# Replacements in a minibinder against a Streptomyces B12 binding domain protein

The target is a B12 binding domain protein from Streptomyces.

Target sequence: MQELPLISGPDPARELDALFVNAPLRDYEQRPRTNDYTLPVLGMAYIATYAQQAGFNVGIIDAEAHGLGIAATAKLVNTARPRWAAMNLLAPTYEMSARIATALDPGIALMVGGHHAKAMPDRVLADPRMANLRALVLGEGELRRV

Starting binder: MSEKLRSYYFYQLIDKDGEVVPIIAKESPYGLKTEEEIIETAKKLAKESGYLIKNVLVRIVIEKDGILLVEPLKVPIN

Folding the sequences together gives this model.
Amino acid sequence: MQELPLISGPDPARELDALFVNAPLRDYEQRPRTNDYTLPVLGMAYIATYAQQAGFNVGIIDAEAHGLGIAATAKLVNTARPRWAAMNLLAPTYEMSARIATALDPGIALMVGGHHAKAMPDRVLADPRMANLRALVLGEGELRRV
Amino acid sequence: MSEKLRSYYFYQLIDKDGEVVPIIAKESPYGLKTEEEIIETAKKLAKESGYLIKNVLVRIVIEKDGILLVEPLKVPIN
Repeated sequence: MQELPLISGPDPARELDALFVNAPLRDYEQRPRTNDYTLPVLGMAYIATYAQQAGFNVGIIDAEAHGLGIAATAKLVNTARPRWAAMNLLAPTYEMSARIATALDPGIALMVGGHHAKAMPDRVLADPRMANLRALVLGEGELRRV
Repeated sequence: MSEKLRSYYFYQLIDKDGEVVPIIAKESPYGLKTEEEIIETAKKLAKESGYLIKNVLVRIVIEKDGILLVEPLKVPIN
């Protein structure tokens, strides 16, 4: 058994409503991670906590913290088969988020938010890599819509 | 704001080889378009593109309560 699960938070006895994905800064399958620093994902954790309090079964994948590349992250999401995948789009990680989105199974609805989505909604909506996109949150991202 | 939902439409053209062509059109009409109107626009864009288009993927966007709801529509081109 691994010490830390790659997907944290969900009740495995229930259907998975949403899986929150913190995209990696780089595609670590191309170039393995060479530093140990990680940034906390406090915004995503707060949103996931609110969803759990509302009765949704949700989990978190921190691909950056685990050094996961694009294919590995997408495989985790696809294997977990959530109803929704959710990503907080930020300028430094947008490219990785979009490449992960490209690799999602078509039955998984994609929700996005965050500063890049708020600042550049038309660019996100026009991005062909966002084929699964079904919701874009324009607000501050304090409440997740499902 | 009008009683009608704010909507807009993104058209993504897919060529005969399944590749996205470098033309993405956005449309922000007054009110909601019917599916027939969306299909007509998609066919016009495909005809005018200069590419052999297999289908057009449309993203139908409706703004409600600070959320952009996106519904896909695939339009086959004969």

All structures are computer models, and all binding effects are predicted from them rather than measured.

## 1. V61Y, I67V, P72W

According to the structural model, the binder replacements V61Y, I67V and P72W greatly decrease binding. In the parent, here the starting binder, V61 rests against target L125 and P72 against target R134, while I67 grazes target A135, L136 and V137. The mutant cannot be placed reliably, perhaps because the large aromatic rings crowd sites that hold compact residues. It is discarded.

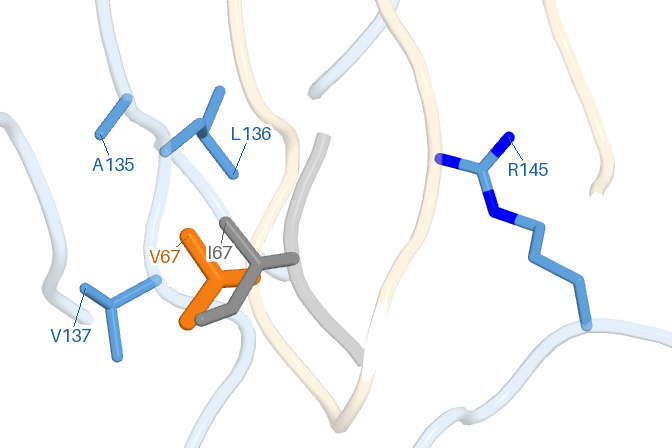
I67V beside target A135, L136 and V137, with the old side chain gray, the new one orange and target residues blue. The close-ups each come from a single predicted structure, whose polar contacts are dashed; the text goes by what most predictions agree on, which may be fewer bonds.

## 2. F10Y, R59A, G66P

With F10Y, R59A and G66P, predicted binding is far weaker than the parent's. F10 covers target D122, L125 and A126, R59 hydrogen-bonds to the target backbone at L125, D127 and M130, and G66 forms a backbone hydrogen bond with target L138. No dependable complex emerges. Alanine cannot supply arginine's hydrogen bonds and proline restricts the loop, so either could contribute. The parent stays.

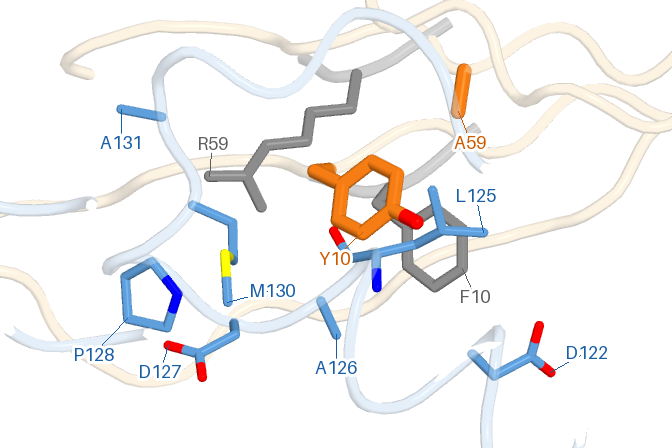
F10Y and R59A, laid onto the parent's pose, near target L125, A126, D127 and M130.

## 3. I67V, L69I, V70I

The I67V, L69I, V70I mutant is expected to bind about as tightly as the parent. I70 keeps valine's backbone hydrogen bond to target R134 and extends its packing from target L133 and R134 to L125 and A135. Positions 67 and 69 remain marginal. These strand-friendly exchanges appear tolerated, but the extra contact brings no evident gain and none is kept.

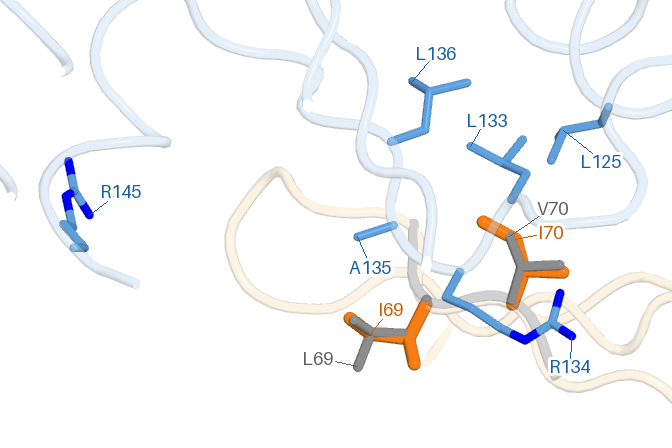
V70I and L69I near target L125, L133, R134 and A135.

## 4. K26N, G66I, V70Y

In the model, K26N, G66I and V70Y sharply reduce binding. Asparagine lacks the charge for K26's salt bridge to target D122, isoleucine limits the loop conformations open to glycine, and tyrosine may be too bulky beside target L133 and R134. The mutant's position is uncertain and the causes cannot be separated. It is dropped.

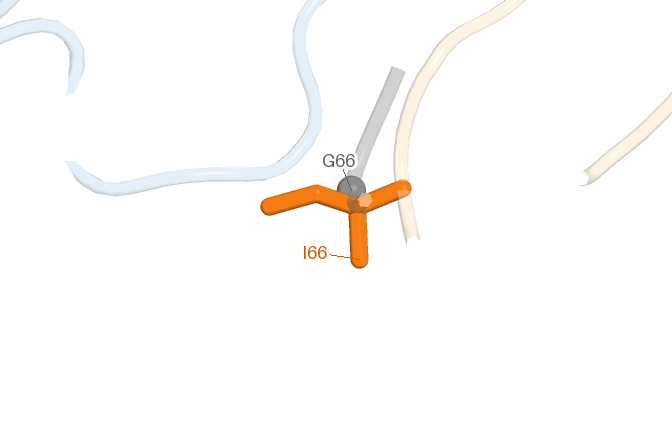
G66I, laid onto the parent's pose, with no target residue close enough to draw.

## 5. V20S

With V20S, computed binding is about equal to the parent's. The loop valine lies against target P128, which serine only brushes. This hydrophobic contact therefore seems dispensable, and the parent is retained.

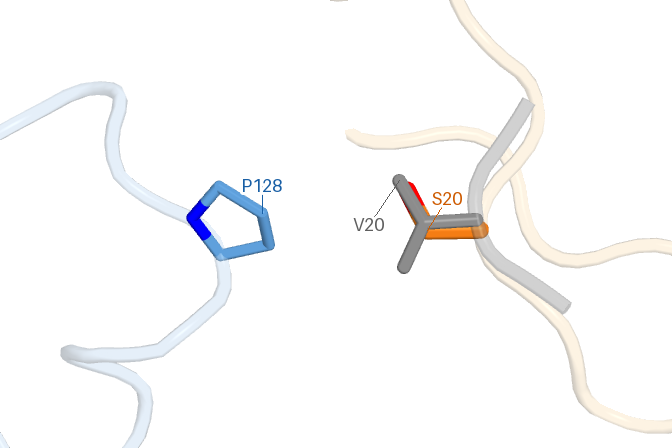
V20S beside target P128.

## 6. K26E, I67L, L68F, V70R

The K26E, I67L, L68F, V70R mutant is predicted to bind much less tightly, and has no well-defined placement. E26 would bring a negative charge toward target D122. The parent's L68 and V70 hydrogen-bond through their backbones to target L136 and R134, pairing strand with strand, and a ring or a long charged side chain could disturb that fit. The parent stands.

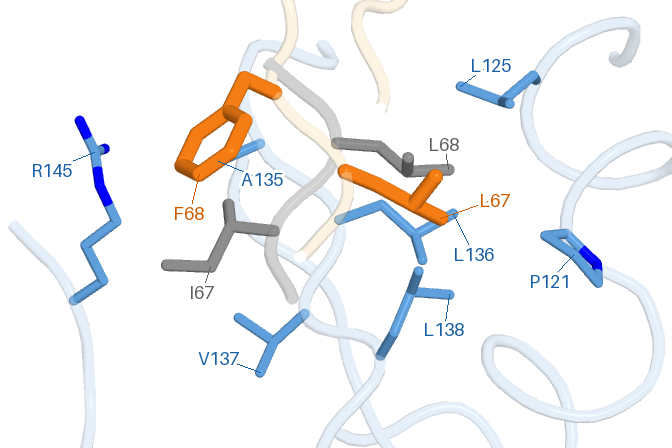
L68F and I67L, laid onto the parent's pose, near target A135, L136, V137 and L138.

## 7. Q12F, D15K, V20S

According to the model, Q12F, D15K and V20S together increase binding. Q12 meets only target P128, whereas F12 also covers target A126. Neither K15 nor S20 holds a lasting contact. Binder R59 gains packing against target M130, while K26 loses packing against target D122 but keeps the salt bridge. Since V20S alone is neutral, an aromatic ring on this nonpolar patch is a plausible explanation, although D15K may contribute. This mutant becomes the parent.

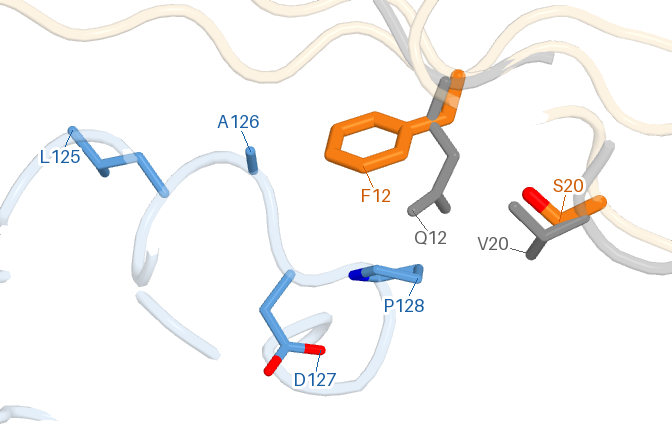
Q12F and V20S near target A126, D127 and P128.

## 8. F12Y, R59G, G66V, V70D

With F12Y, R59G, G66V and V70D, modelled binding is far weaker, and no credible complex forms. Glycine removes the R59 side chain that bonds to the target backbone, valine constrains the loop at 66, and aspartate puts a charge beside target L133. Any of these could obscure the effect of the added hydroxyl at 12. None is kept.

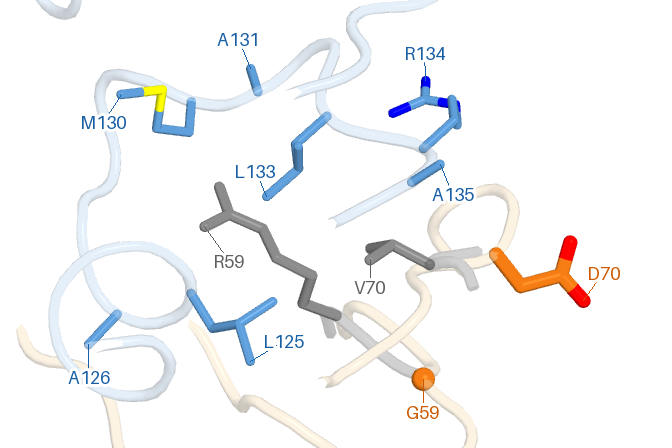
R59G and V70D, laid onto the parent's pose, near target L125, M130, L133 and R134.

## 9. I67V

Taken alone, the I67V mutant may well bind as tightly as the parent, by prediction. Both side chains only skim target A135 and L136, so the missing methyl group apparently matters little. The parent is unchanged.

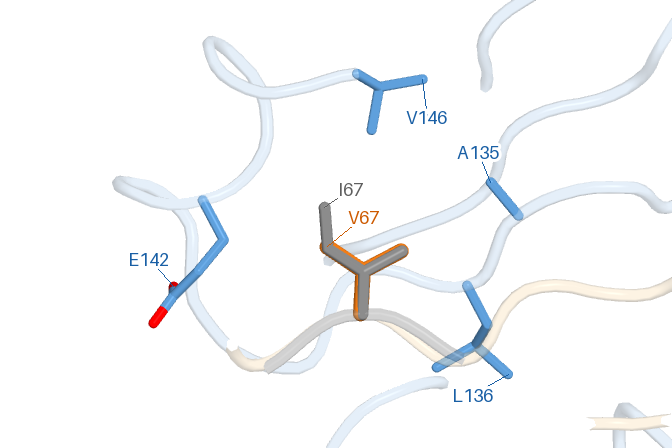
I67V beside target A135 and L136.

## 10. V21I

In the model, V21I leaves binding essentially unaffected. Neither loop residue engages the target persistently. Binder F12 picks up contact with target D127 without evident benefit, and the replacement is not adopted.

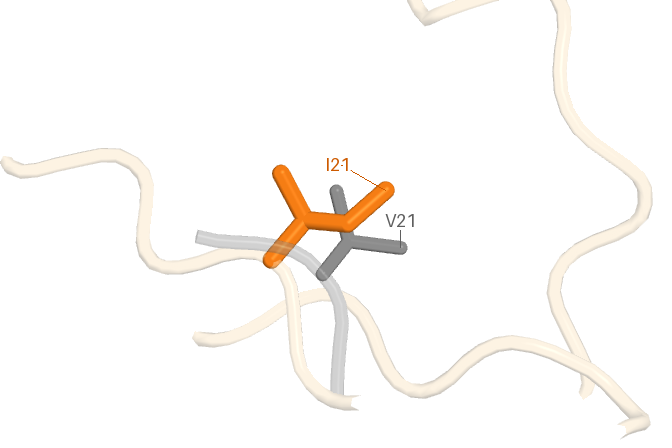
V21I, with no target residue close enough to draw.

## 11. V61A, E63D, L68Y, L69P

With V61A, E63D, L68Y and L69P, predicted binding falls steeply and the binder's position is unresolved. Alanine offers less surface to target L125, tyrosine may crowd target L136 and L138, and proline probably distorts the pairing strand. E63 lies only at the fringe of target L138. The mutant is set aside.

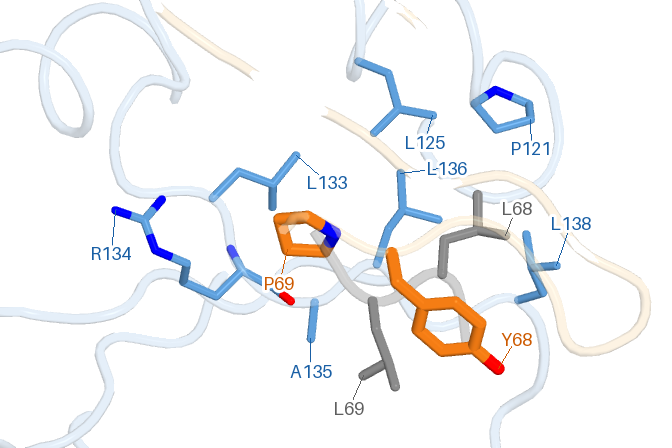
L68Y and L69P, laid onto the parent's pose, near target R134, A135, L136 and L138.

## 12. F10I, I67F, P72I

The F10I, I67F, P72I mutant is expected to bind less tightly than the parent. I10 loses phenylalanine's contacts with target D122, L125 and A126, F67 reaches target V137 and E142, and I72 still meets target R134. The binder shifts: F12 leaves target A126 and P128, and the K26 salt bridge breaks. Binder R6 and Y9 now bond to target D122, and Y9 touches target L125, but this apparently does not compensate. The parent remains.

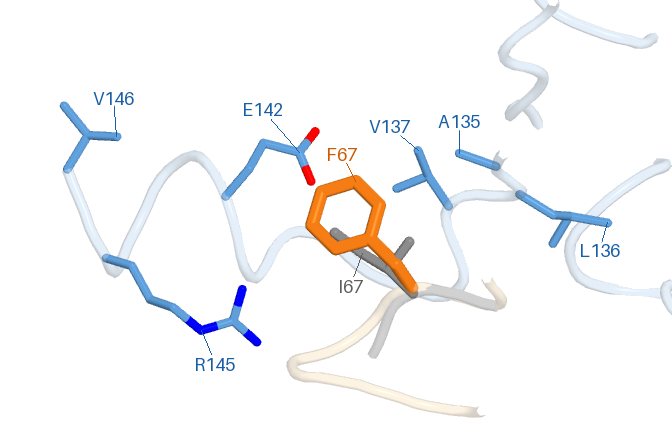
I67F near target V137 and E142.

## 13. Y8L, K16E, Y51R, I67V

According to the model, Y8L, K16E, Y51R and I67V strengthen binding. L8 lightly touches target D122 and L125, where the parent's Y8 has no stable contact, and V67 settles against target A135. Positions 16 and 51 stay out of contact. I67V alone is neutral, and these small differences do not clearly explain the gain. All four replacements enter the new parent.

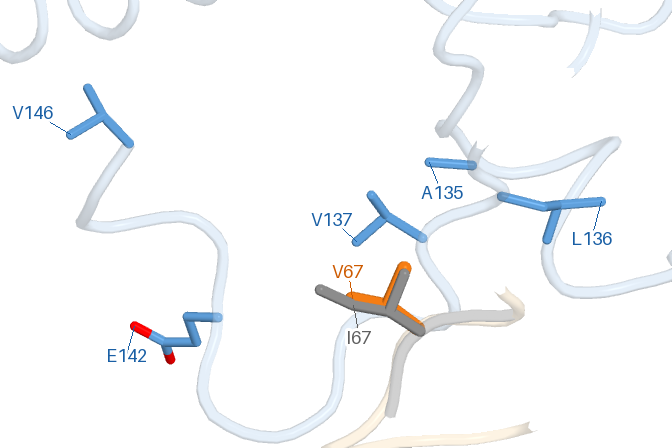
I67V beside target A135, L136 and V137.

## 14. I24P, S28N, I62T

With I24P, S28N and I62T, computed binding is much weaker. P24 loses isoleucine's faint contact with target A126 and P128, while positions 28 and 62 make no steady contact in either design. The binder moves, and K26 loses its salt bridge to target D122. Proline may deform the strand carrying that lysine. The mutant is dropped.

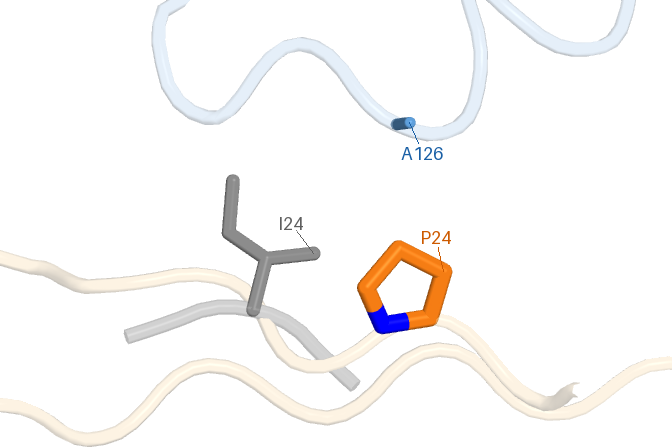
I24P near target A126, with the parent laid onto the mutant's pose.

## 15. I24M, K26F, L68N, V70I

The I24M, K26F, L68N, V70I mutant is predicted to bind far less tightly, with no trustworthy placement. Phenylalanine cannot form the salt bridge to target D122, and polar asparagine is a poor partner for target L136 and L138. These seem likelier causes than I24M, at the interface edge, or V70I, tolerated in mutant 3. The parent is kept.

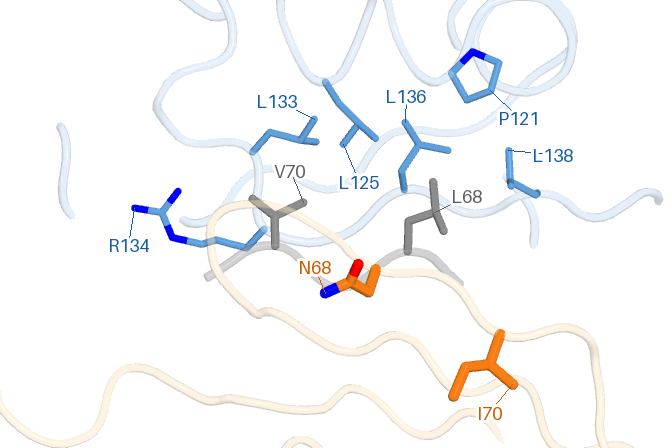
L68N and V70I near target L133, R134, L136 and L138.

## 16. L8Y, S20I, L68E, L69E

In the model, L8Y, S20I, L68E and L69E greatly decrease binding and leave the complex ill-defined. Position 8 reverts to tyrosine, and S20 has no stable contact to lose. The glutamates are more suspect, particularly E68, which would place a charge against target L136 and L138. None is carried forward.

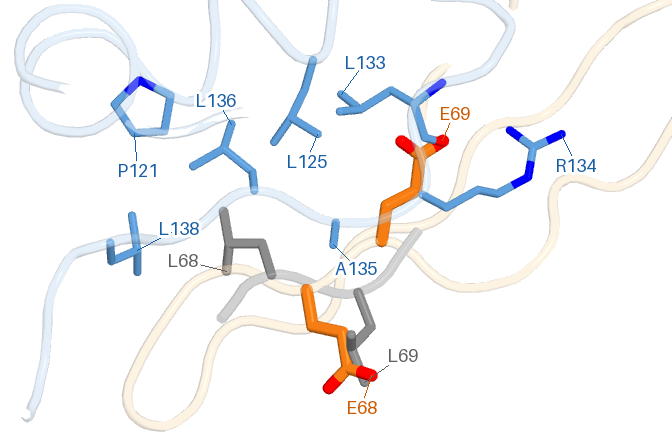
L68E and L69E, laid onto the parent's pose, near target R134, A135, L136 and L138.

## 17. I62T

With I62T, predicted binding is stronger than the parent's. Neither residue holds a contact with the target, so the contacts offer no explanation, though an indirect effect on the strand carrying R59 and V61 is possible. The loss in mutant 14 therefore probably involves its other replacements. This mutant becomes the parent.

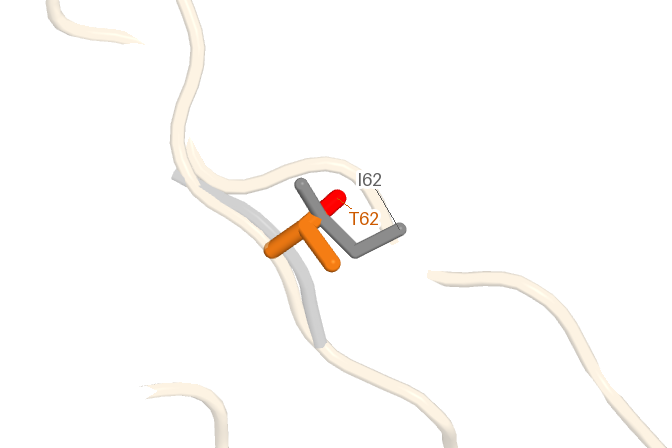
I62T, with no target residue close enough to draw.

## 18. N55A

Taken alone, the N55A mutant is predicted to bind far less tightly than the parent, and cannot be positioned reliably. N55 has no persistent target contact, so the interface does not account for this. It may instead support the binder's own fold. The parent is retained.

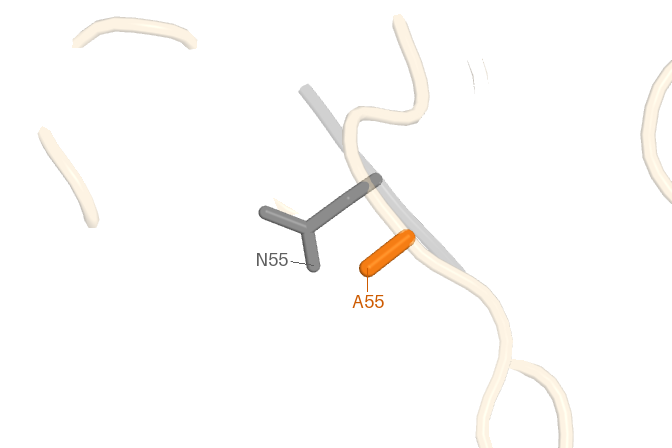
N55A, laid onto the parent's pose, with no target residue close enough to draw.

## Final design and what the predictions favor

The best design is mutant 17, which carries Y8L, Q12F, D15K, K16E, V20S, Y51R, I62T and I67V. Its interface is modelled with confidence, and its predicted binding is far stronger than the starting binder's.

Final binder: MSEKLRSLYFYFLIKEDGESVPIIAKESPYGLKTEEEIIETAKKLAKESGRLIKNVLVRIVTEKDGVLLVEPLKVPIN

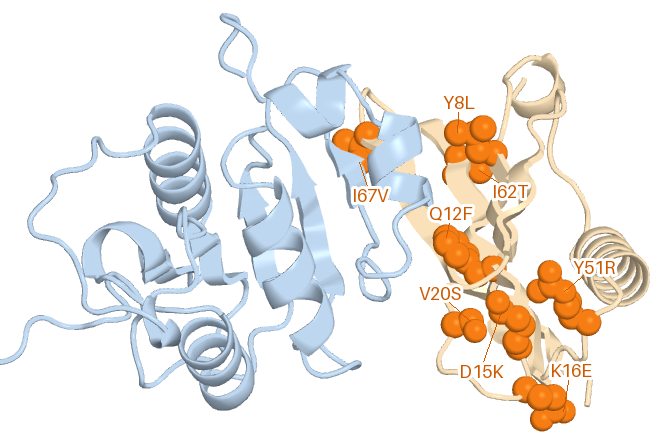
The final complex, with the target pale blue, the binder pale orange and side chains that differ from the start as orange spheres.

The predictions favor a binder that pairs a strand with the target, through backbone hydrogen bonds from G66, L68 and V70 to target L138, L136 and R134. This stretch suits glycine at 66, leucine at 68 and valine or isoleucine at 67 and 70, with P72 against target R134. Alongside it, the nonpolar surface of target L125, A126 and P128 is covered by binder F10, F12, P22 and V61. Two basic residues complete the interface: R59 bonds to the target backbone at L125, D127 and M130, and K26 pairs with target D122.

The models argue against prolines within the strands, charged or aromatic residues at 68 and 70, and loss of G66, R59 or K26, although all these changes occur only in combinations. Positions away from the interface also matter, with threonine favored over isoleucine at 62 and asparagine over alanine at 55.